Side-chain substitutions in a nanobody against the Doc toxin

The target is the bacterial death on curing protein, or Doc toxin: MKVIYTEQSLDSLEESLHFLIEEQELPLEKVLAIKTQLLDRADSLVTYSKTGQIEEYLEHLDKEHRRLIEGYFKIIYRIEGELIYITDFFDTRQNPEKMKG

The starting nanobody, numbered sequentially along its chain, is: EVQLVESGGGLVQPGRSLTLSCAASGFTLSDYLVGWYRQAPGKQRELVAAIYRTKTAYADSVKGRFTISRDNAKNSIYLQMNSLRPEDTALYYCARASLALRYGWLGVWGQGTQVTVSS

Co-folded model of the target and the binder:
Amino acid sequence: MKVIYTEQSLDSLEESLHFLIEEQELPLEKVLAIKTQLLDRADSLVTYSKTGQIEEYLEHLDKEHRRLIEGYFKIIYRIEGELIYITDFFDTRQNPEKMKG
Amino acid sequence: EVQLVESGGGLVQPGRSLTLSCAASGFTLSDYLVGWYRQAPGKQRELVAAIYRTKTAYADSVKGRFTISRDNAKNSIYLQMNSLRPEDTALYYCARASLALRYGWLGVWGQGTQVTVSS
């Protein structure tokens, strides 16, 4: 199994981390720790790919998107053969319709 | 042309100090997360210190000994390294970083500046 970070997921993560710094005024050190925790959790899917629950808000895409929860974030992914695509790092404090698959 | 040029490395005895400099051209440093990374032989490149706007972050191994700073007029960042130890021996790189990536932006690196701490 191999984890693939989509450009969409990395852009979403960058935007969310920026929000934590600029709007929530978290210390840079804490924001970088949150990033590391999210990336480590997503990388763990190489071993535990089916651990995440099916993400109901993305069922209309019919691709069996799954989620892991880490802090306030959902890590959205789908499995395709031997590949695990990370499609979003979604801050759950946003409107769930903004979630990407 | 976007460039980062590191300088200030050298051979020093344990307990001494060095200041590393990084001059940027082709972009405005203050608009980005920028930082210092280091790589010792046989080890992975690691973040040493980062600065974004007025906020800083440090690796645990250097807290209290190293200080990152930025001079916007010179479009430069600095790393003041005090109380140097043999384990600080590494090639030091300045880089522009993305918040979402584990490492700095790989397309904007200098050649690095070597710091060797030994008796």

All structures described here, and all gains, losses and ties, are computed rather than measured.

The first round makes the substitution K55R in the nanobody's CDR2, and predicted binding is about the same. Lys55 rests against Ile21 of the target. Arginine keeps that contact, reaches the target's Glu25 and Leu28, and hydrogen-bonds to the backbone of Ile21 and Leu26. The added contacts bring no clear benefit, so the starting design remains the running best.

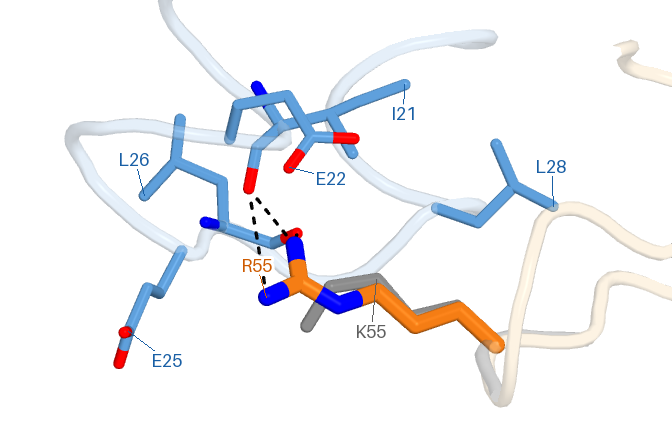
K55R, with the old side chain in gray, the new one in orange, and target residues including Ile21, Glu25, Leu26 and Leu28 in blue. Only one of the repeated predictions is pictured each time, with dashes for its possible hydrogen bonds; only those that persist from model to model count as bonds in the text.

R102H, in CDR3, also performs on a par with the start in silico and is not kept. Arg102 lies against the target's Leu39, hydrogen-bonds to its backbone, and forms salt bridges with Asp40 and Asp43. The shorter histidine touches and hydrogen-bonds to Asp43 alone. Elsewhere, binder Leu99 loses some contacts while binder Tyr103 meets target Tyr5. The salt bridges appear dispensable in this setting.

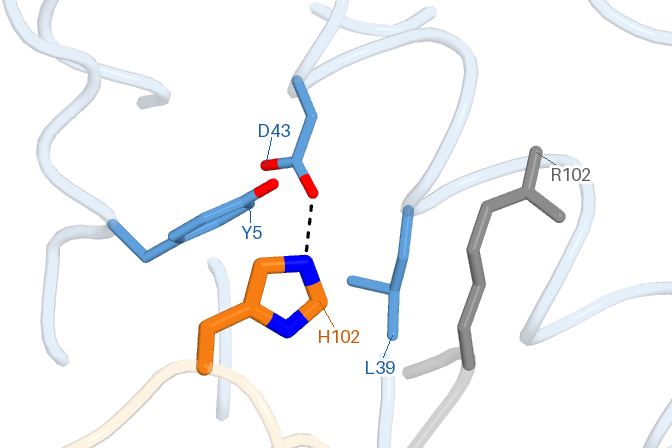
R102H near target Tyr5, Leu39 and Asp43, with the old binder laid onto the new pose.

L99Y is expected to leave affinity much as it is, so leucine stays. Leu99 of CDR3 sits against Glu14, Leu17, His18 and Ile21 along a target helix, and its backbone hydrogen-bonds to Glu14 and Lys35. Tyrosine covers the same residues but loses the bond to Glu14, while binder Tyr52 gives up its hydrogen bond to target His18 and its contact with Leu28. The patch seems to accept a larger ring without rewarding it.

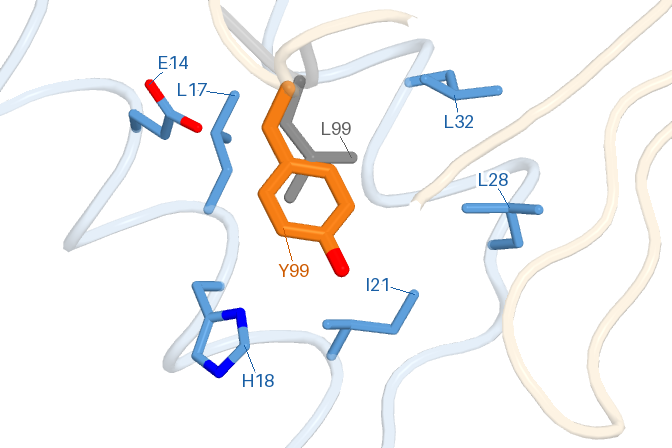
L99Y among target Glu14, Leu17, His18 and Ile21.

At the neighboring position, S98I gives neither a better nor a poorer predicted binder and is set aside. Ser98 hydrogen-bonds to the target's Glu14, whereas isoleucine can only lean against it. Binder Lys55 and Tyr103 gain contacts as binder Leu99 loses part of its hold on the helix, and these changes may offset one another.

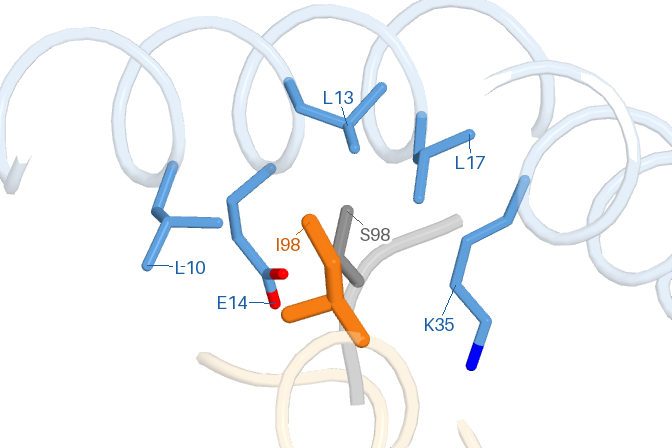
S98I near target Leu10, Leu13, Glu14 and Leu17, with the old binder superimposed on the new pose.

S98K yields a far better predicted binder, which becomes the running best. Lysine also replaces the serine's hydrogen bond with side-chain packing against target Glu14. Since isoleucine makes that exchange without benefit, a reasonable inference is that positive charge suits this acidic part of the helix, although no salt bridge to Glu14 is modelled. The gain comes even though binder Arg53 loses its salt bridge to target Glu22 and binder Tyr52 its packing against target His18.

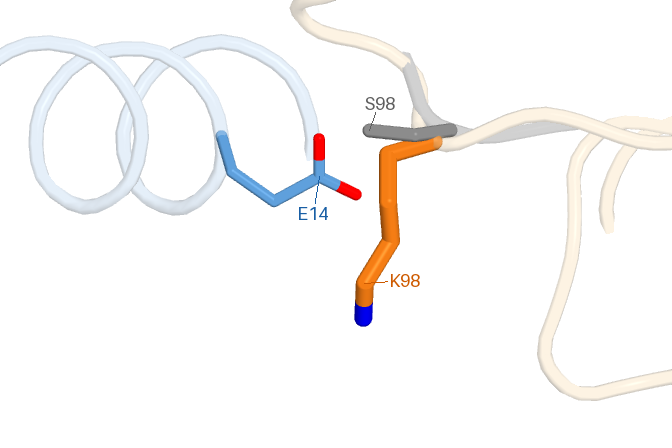
S98K beside target Glu14.

The next round combines Y52Q with A100W, and the pair underperforms severely in silico. In the running best, Tyr52 hydrogen-bonds to the target's His18 and contacts Ile21 and Leu28, while Ala100 fits against target Leu13 and Glu14 with a backbone hydrogen bond to the latter. The variant cannot be placed reliably on the target and is dropped. Losing the aromatic ring, crowding the alanine's site, or both could be responsible.

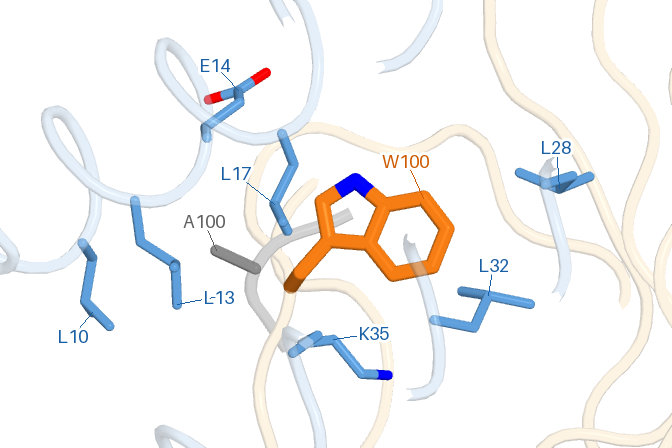
A100W with target residues including Leu10, Leu13, Glu14 and Leu17.

K98P is expected to reduce affinity, and lysine is retained. Where Lys98 lies along the target's Glu14, proline hardly reaches it. Proline also removes the positive charge and restricts the backbone just ahead of binder Leu99 and Ala100, either of which might contribute to the loss.

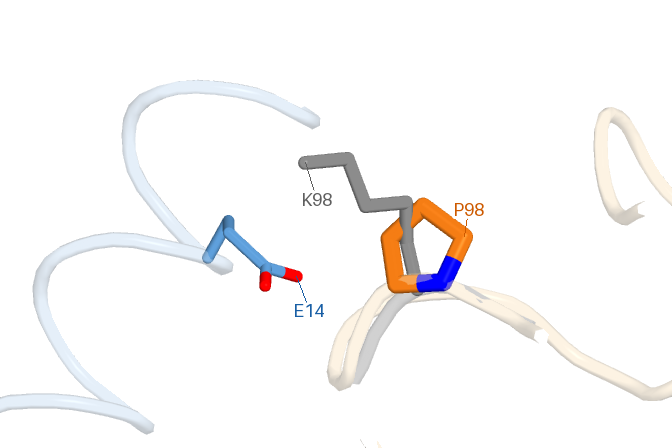
K98P beside target Glu14.

With Y103F, the nanobody outperforms the running best in silico, and the substitution is carried forward alongside S98K. Tyr103 of CDR3 only grazes the target's Lys35, and phenylalanine has no persistent contact with the target. The contacts do not explain why removing the hydroxyl helps.

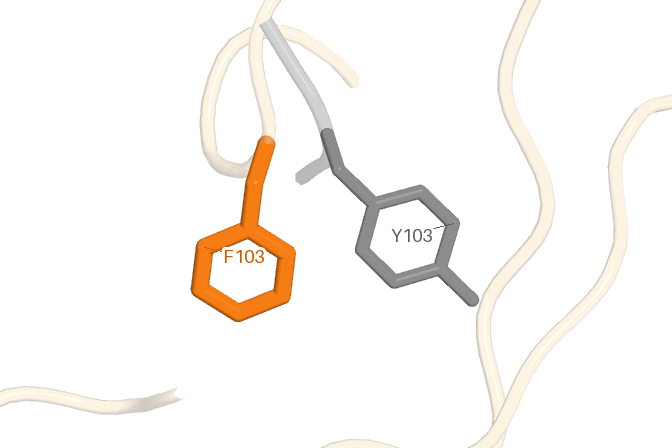
Y103F, with no target residue close enough to be drawn.

L33N, in CDR1, makes a much poorer predicted binder and is rejected. Leu33 has a hydrophobic contact with the target's Leu28, which asparagine abandons for a hydrogen bond to His18. Binder Lys98 gains a salt bridge to target Asp11, but binder Leu99 and Trp105 lose their packing against target Glu14 and Tyr5, respectively. The new polar interactions apparently cannot make up for the lost packing.

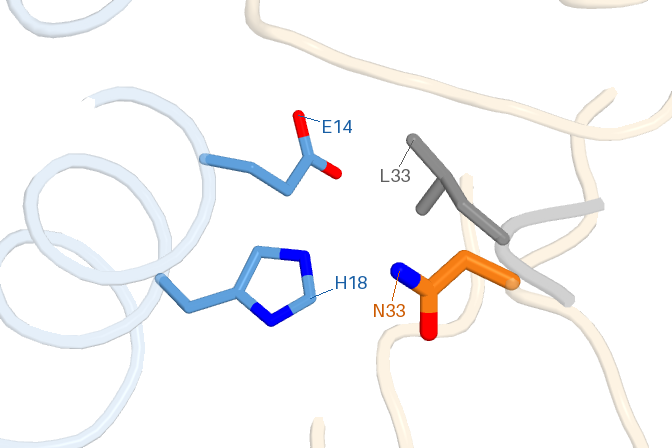
L33N near target Glu14 and His18, with the old binder laid onto the new pose.

Y52F leaves predicted affinity essentially unchanged, and the running best keeps its tyrosine. Phenylalanine cannot hydrogen-bond to the target's His18, yet its ring still lies against His18, Ile21 and Leu28. Nearby, binder Arg53 trades packing for a salt bridge with target Glu22. The tie suggests that the hydroxyl matters little as long as the ring is in place.

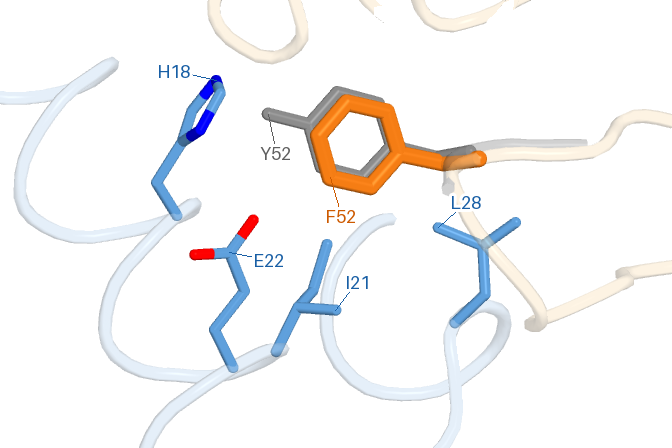
Y52F among target His18, Ile21, Glu22 and Leu28.

Together, T56I and L99G are expected to reduce affinity sharply, and neither is adopted. Binder position 56 stays at the fringe of the interface near target Leu28. Gly99, however, loses the leucine's packing along the target helix and its backbone hydrogen bonds to Glu14 and Lys35, and binder Ala100 and Arg102 lose contacts too. Removal of the leucine is the likelier cause, though this round does not separate the two substitutions.

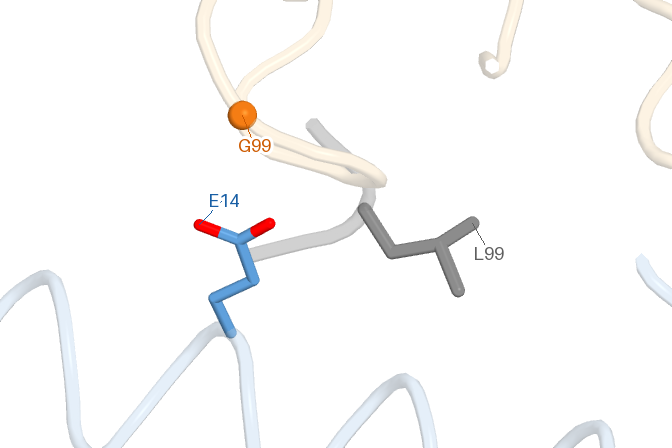
L99G beside target Glu14, with the old binder overlaid on the new pose.

T56L on its own ties with the running best in silico and is not carried forward. Threonine and leucine each merely brush the target's Leu28. That a hydrophobic residue is tolerated here supports, without proving, the idea that glycine caused the previous round's loss.

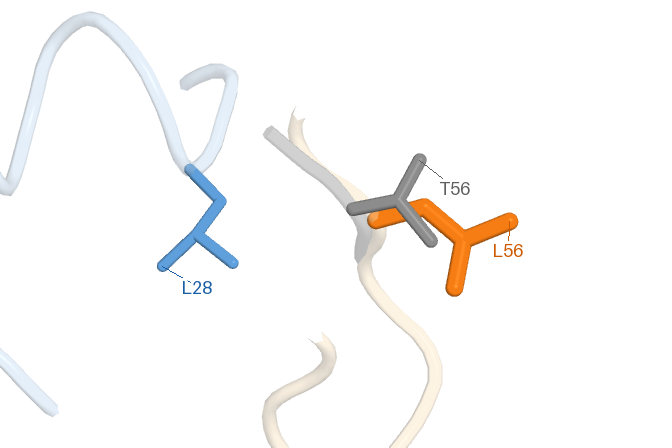
T56L near target Leu28.

G104E, in CDR3, is expected to enhance affinity and joins S98K and Y103F in the running best. Neither glycine nor glutamate holds a lasting contact with the target, so the interface offers no direct explanation. Replacing a flexible glycine might favor the bound shape of the loop, but that is conjecture.

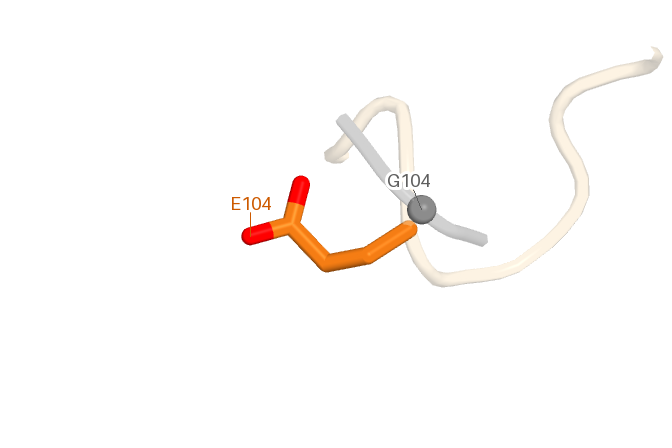
G104E, with no target residue near enough to be shown.

The I51Q variant is a comparable predicted binder, and the running best stands. Both isoleucine and glutamine make only glancing contact with the target's Leu28. This CDR2 position probably contributes too little to the interface for the change in polarity to register.

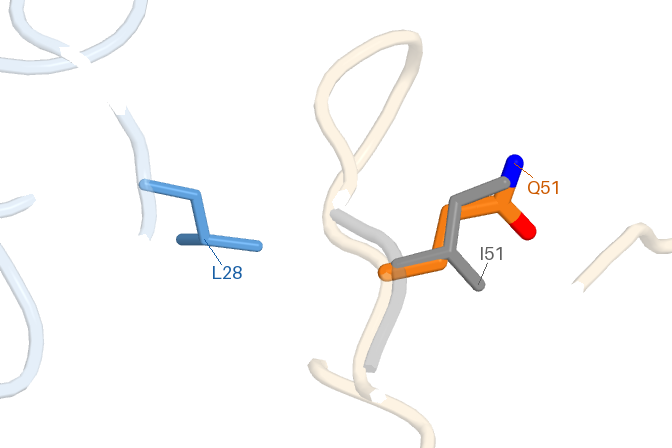
I51Q near target Leu28.

W105T has no appreciable effect on predicted binding, so the running best is again unchanged. Trp105 of CDR3 rests against the target's Tyr5 and Leu39, whereas the much smaller threonine makes no consistent contact. Despite the size of the indole ring, its contacts seem to bring little net benefit.

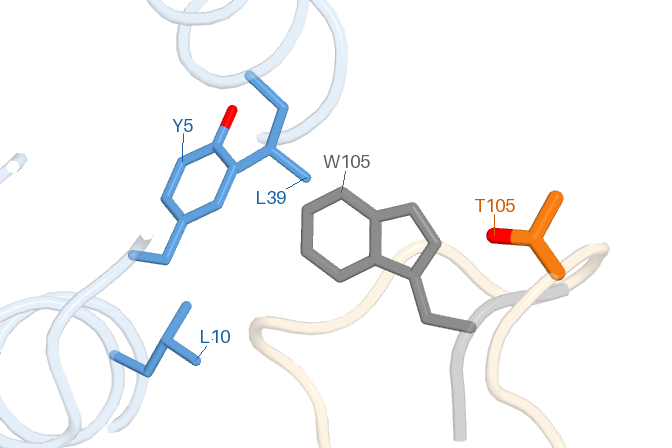
W105T with target Tyr5, Leu10 and Leu39.

A variant carrying L33F and Y58K underperforms by a wide margin in silico and is discarded. Phe33 keeps the leucine's contact with target Leu28 and adds Leu32, while Lys58 preserves the tyrosine's backbone hydrogen bond to target Glu29. The losses lie elsewhere: binder Lys55 leaves target Leu28, and binder Leu99 loses its packing against target Glu14 and its backbone bond to Lys35. The larger ring may disturb how the loops sit, but the substitution at position 58 could equally be responsible.

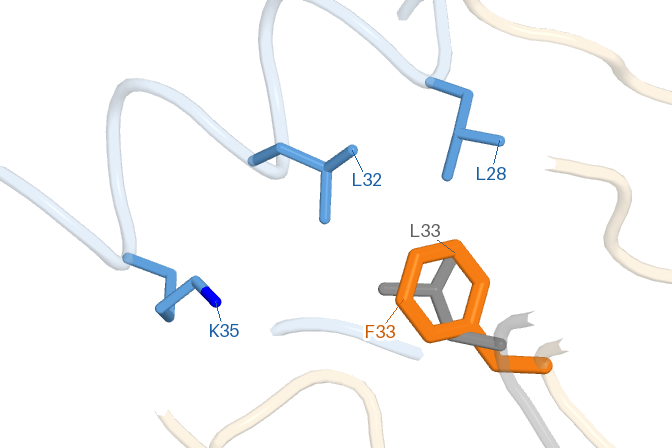
L33F with target Leu28, Leu32 and Lys35.

Pairing Y52P with L101M produces a far poorer predicted binder, which is also dropped. Pro52 still touches the target's Ile21 but lacks the tyrosine's contacts with His18 and Leu28. Met101 retains the backbone hydrogen bond to target Lys35 and loses the leucine's contact with Leu10. Binder Arg53 moves to target Glu15 and His18, and binder Leu33 and Lys55 both come away from target Leu28. This pattern would fit a CDR2 reshaped by proline, although neither substitution is tested alone.

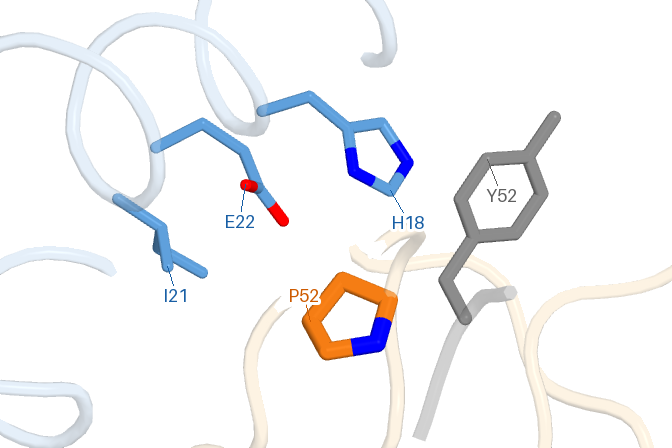
Y52P near target His18, Ile21 and Glu22, with the old binder superimposed on the new pose.

L99K is expected to reduce affinity greatly, and leucine is kept. Lysine leaves the leucine's site around target Leu17, His18 and Ile21 and forms salt bridges with Glu7 and Asp11 instead. The pose shifts, position 99 loses its backbone hydrogen bonds, and binder Tyr52 no longer bonds to target His18. Given that tyrosine is tolerated, the site appears to need a bulky, uncharged side chain, for which salt bridges elsewhere are no substitute.

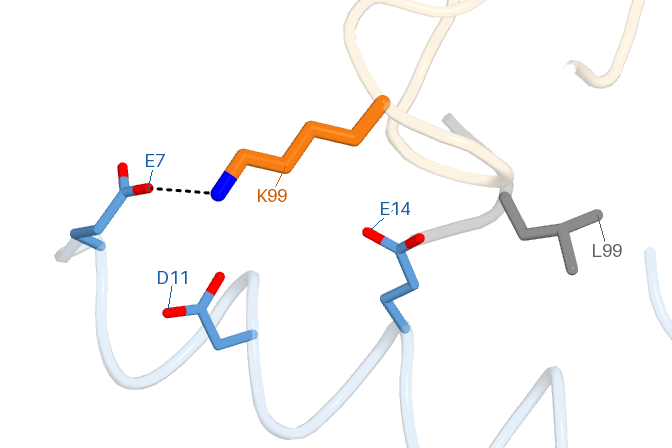
L99K with target Glu7, Asp11 and Glu14, with the old binder laid onto the new pose.

W105T returns together with L106G, and this variant outperforms the running best in silico and replaces it. As before, threonine gives up the tryptophan's contacts with target Tyr5 and Leu39. Neither leucine nor glycine at binder position 106 engages the target steadily. Because W105T alone is neutral in the same background, the gain appears to depend on L106G, by itself or in concert with the threonine. The contacts do not reveal why.

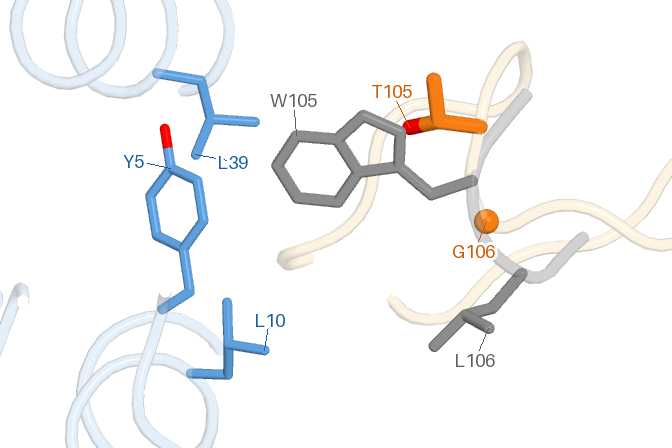
W105T and L106G with target Tyr5, Leu10 and Leu39.

The best design overall carries S98K, Y103F, G104E, W105T and L106G. It is a far better predicted binder than the start, and its interface is modelled with confidence. Its sequence is: EVQLVESGGGLVQPGRSLTLSCAASGFTLSDYLVGWYRQAPGKQRELVAAIYRTKTAYADSVKGRFTISRDNAKNSIYLQMNSLRPEDTALYYCARAKLALRFETGGVWGQGTQVTVSS

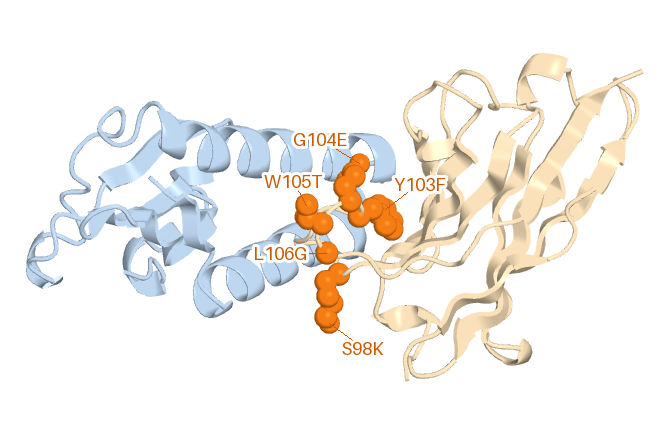
The whole final complex, with the target in pale blue, the binder in pale orange, and side chains that differ from the start as orange spheres.

Against Doc, the predictions favor a CDR3 that fits closely along the target helix from Leu10 to Ile21. Binder position 98 does best with lysine, next to target Glu14, and position 99 with a large, uncharged side chain such as leucine or tyrosine. Binder Ala100 and Leu101 extend the nonpolar contact toward target Leu10, while the backbone of residues 99 to 101 hydrogen-bonds to target Glu14 and Lys35. Binder Arg102 pairs with target Asp40 and Asp43, although histidine serves about as well.

Around the target's Ile21 and Leu28, the predictions favor leucine at binder position 33 and an aromatic ring at 52, with or without its hydroxyl. Binder positions 51, 55 and 56 tolerate the single substitutions tried. Phe103, Glu104 and the Thr105 and Gly106 pair are favored without steady target contact, so the part of CDR3 beyond the interface also deserves attention.

The predictions disfavor asparagine at binder position 33, proline at 98 and lysine at 99. Glycine at 99, glutamine or proline at 52, and larger rings at 33 or 100 are suspect as well, though each is seen only alongside another substitution. Added hydrogen bonds and salt bridges are not expected to help when they come at the expense of the central nonpolar packing.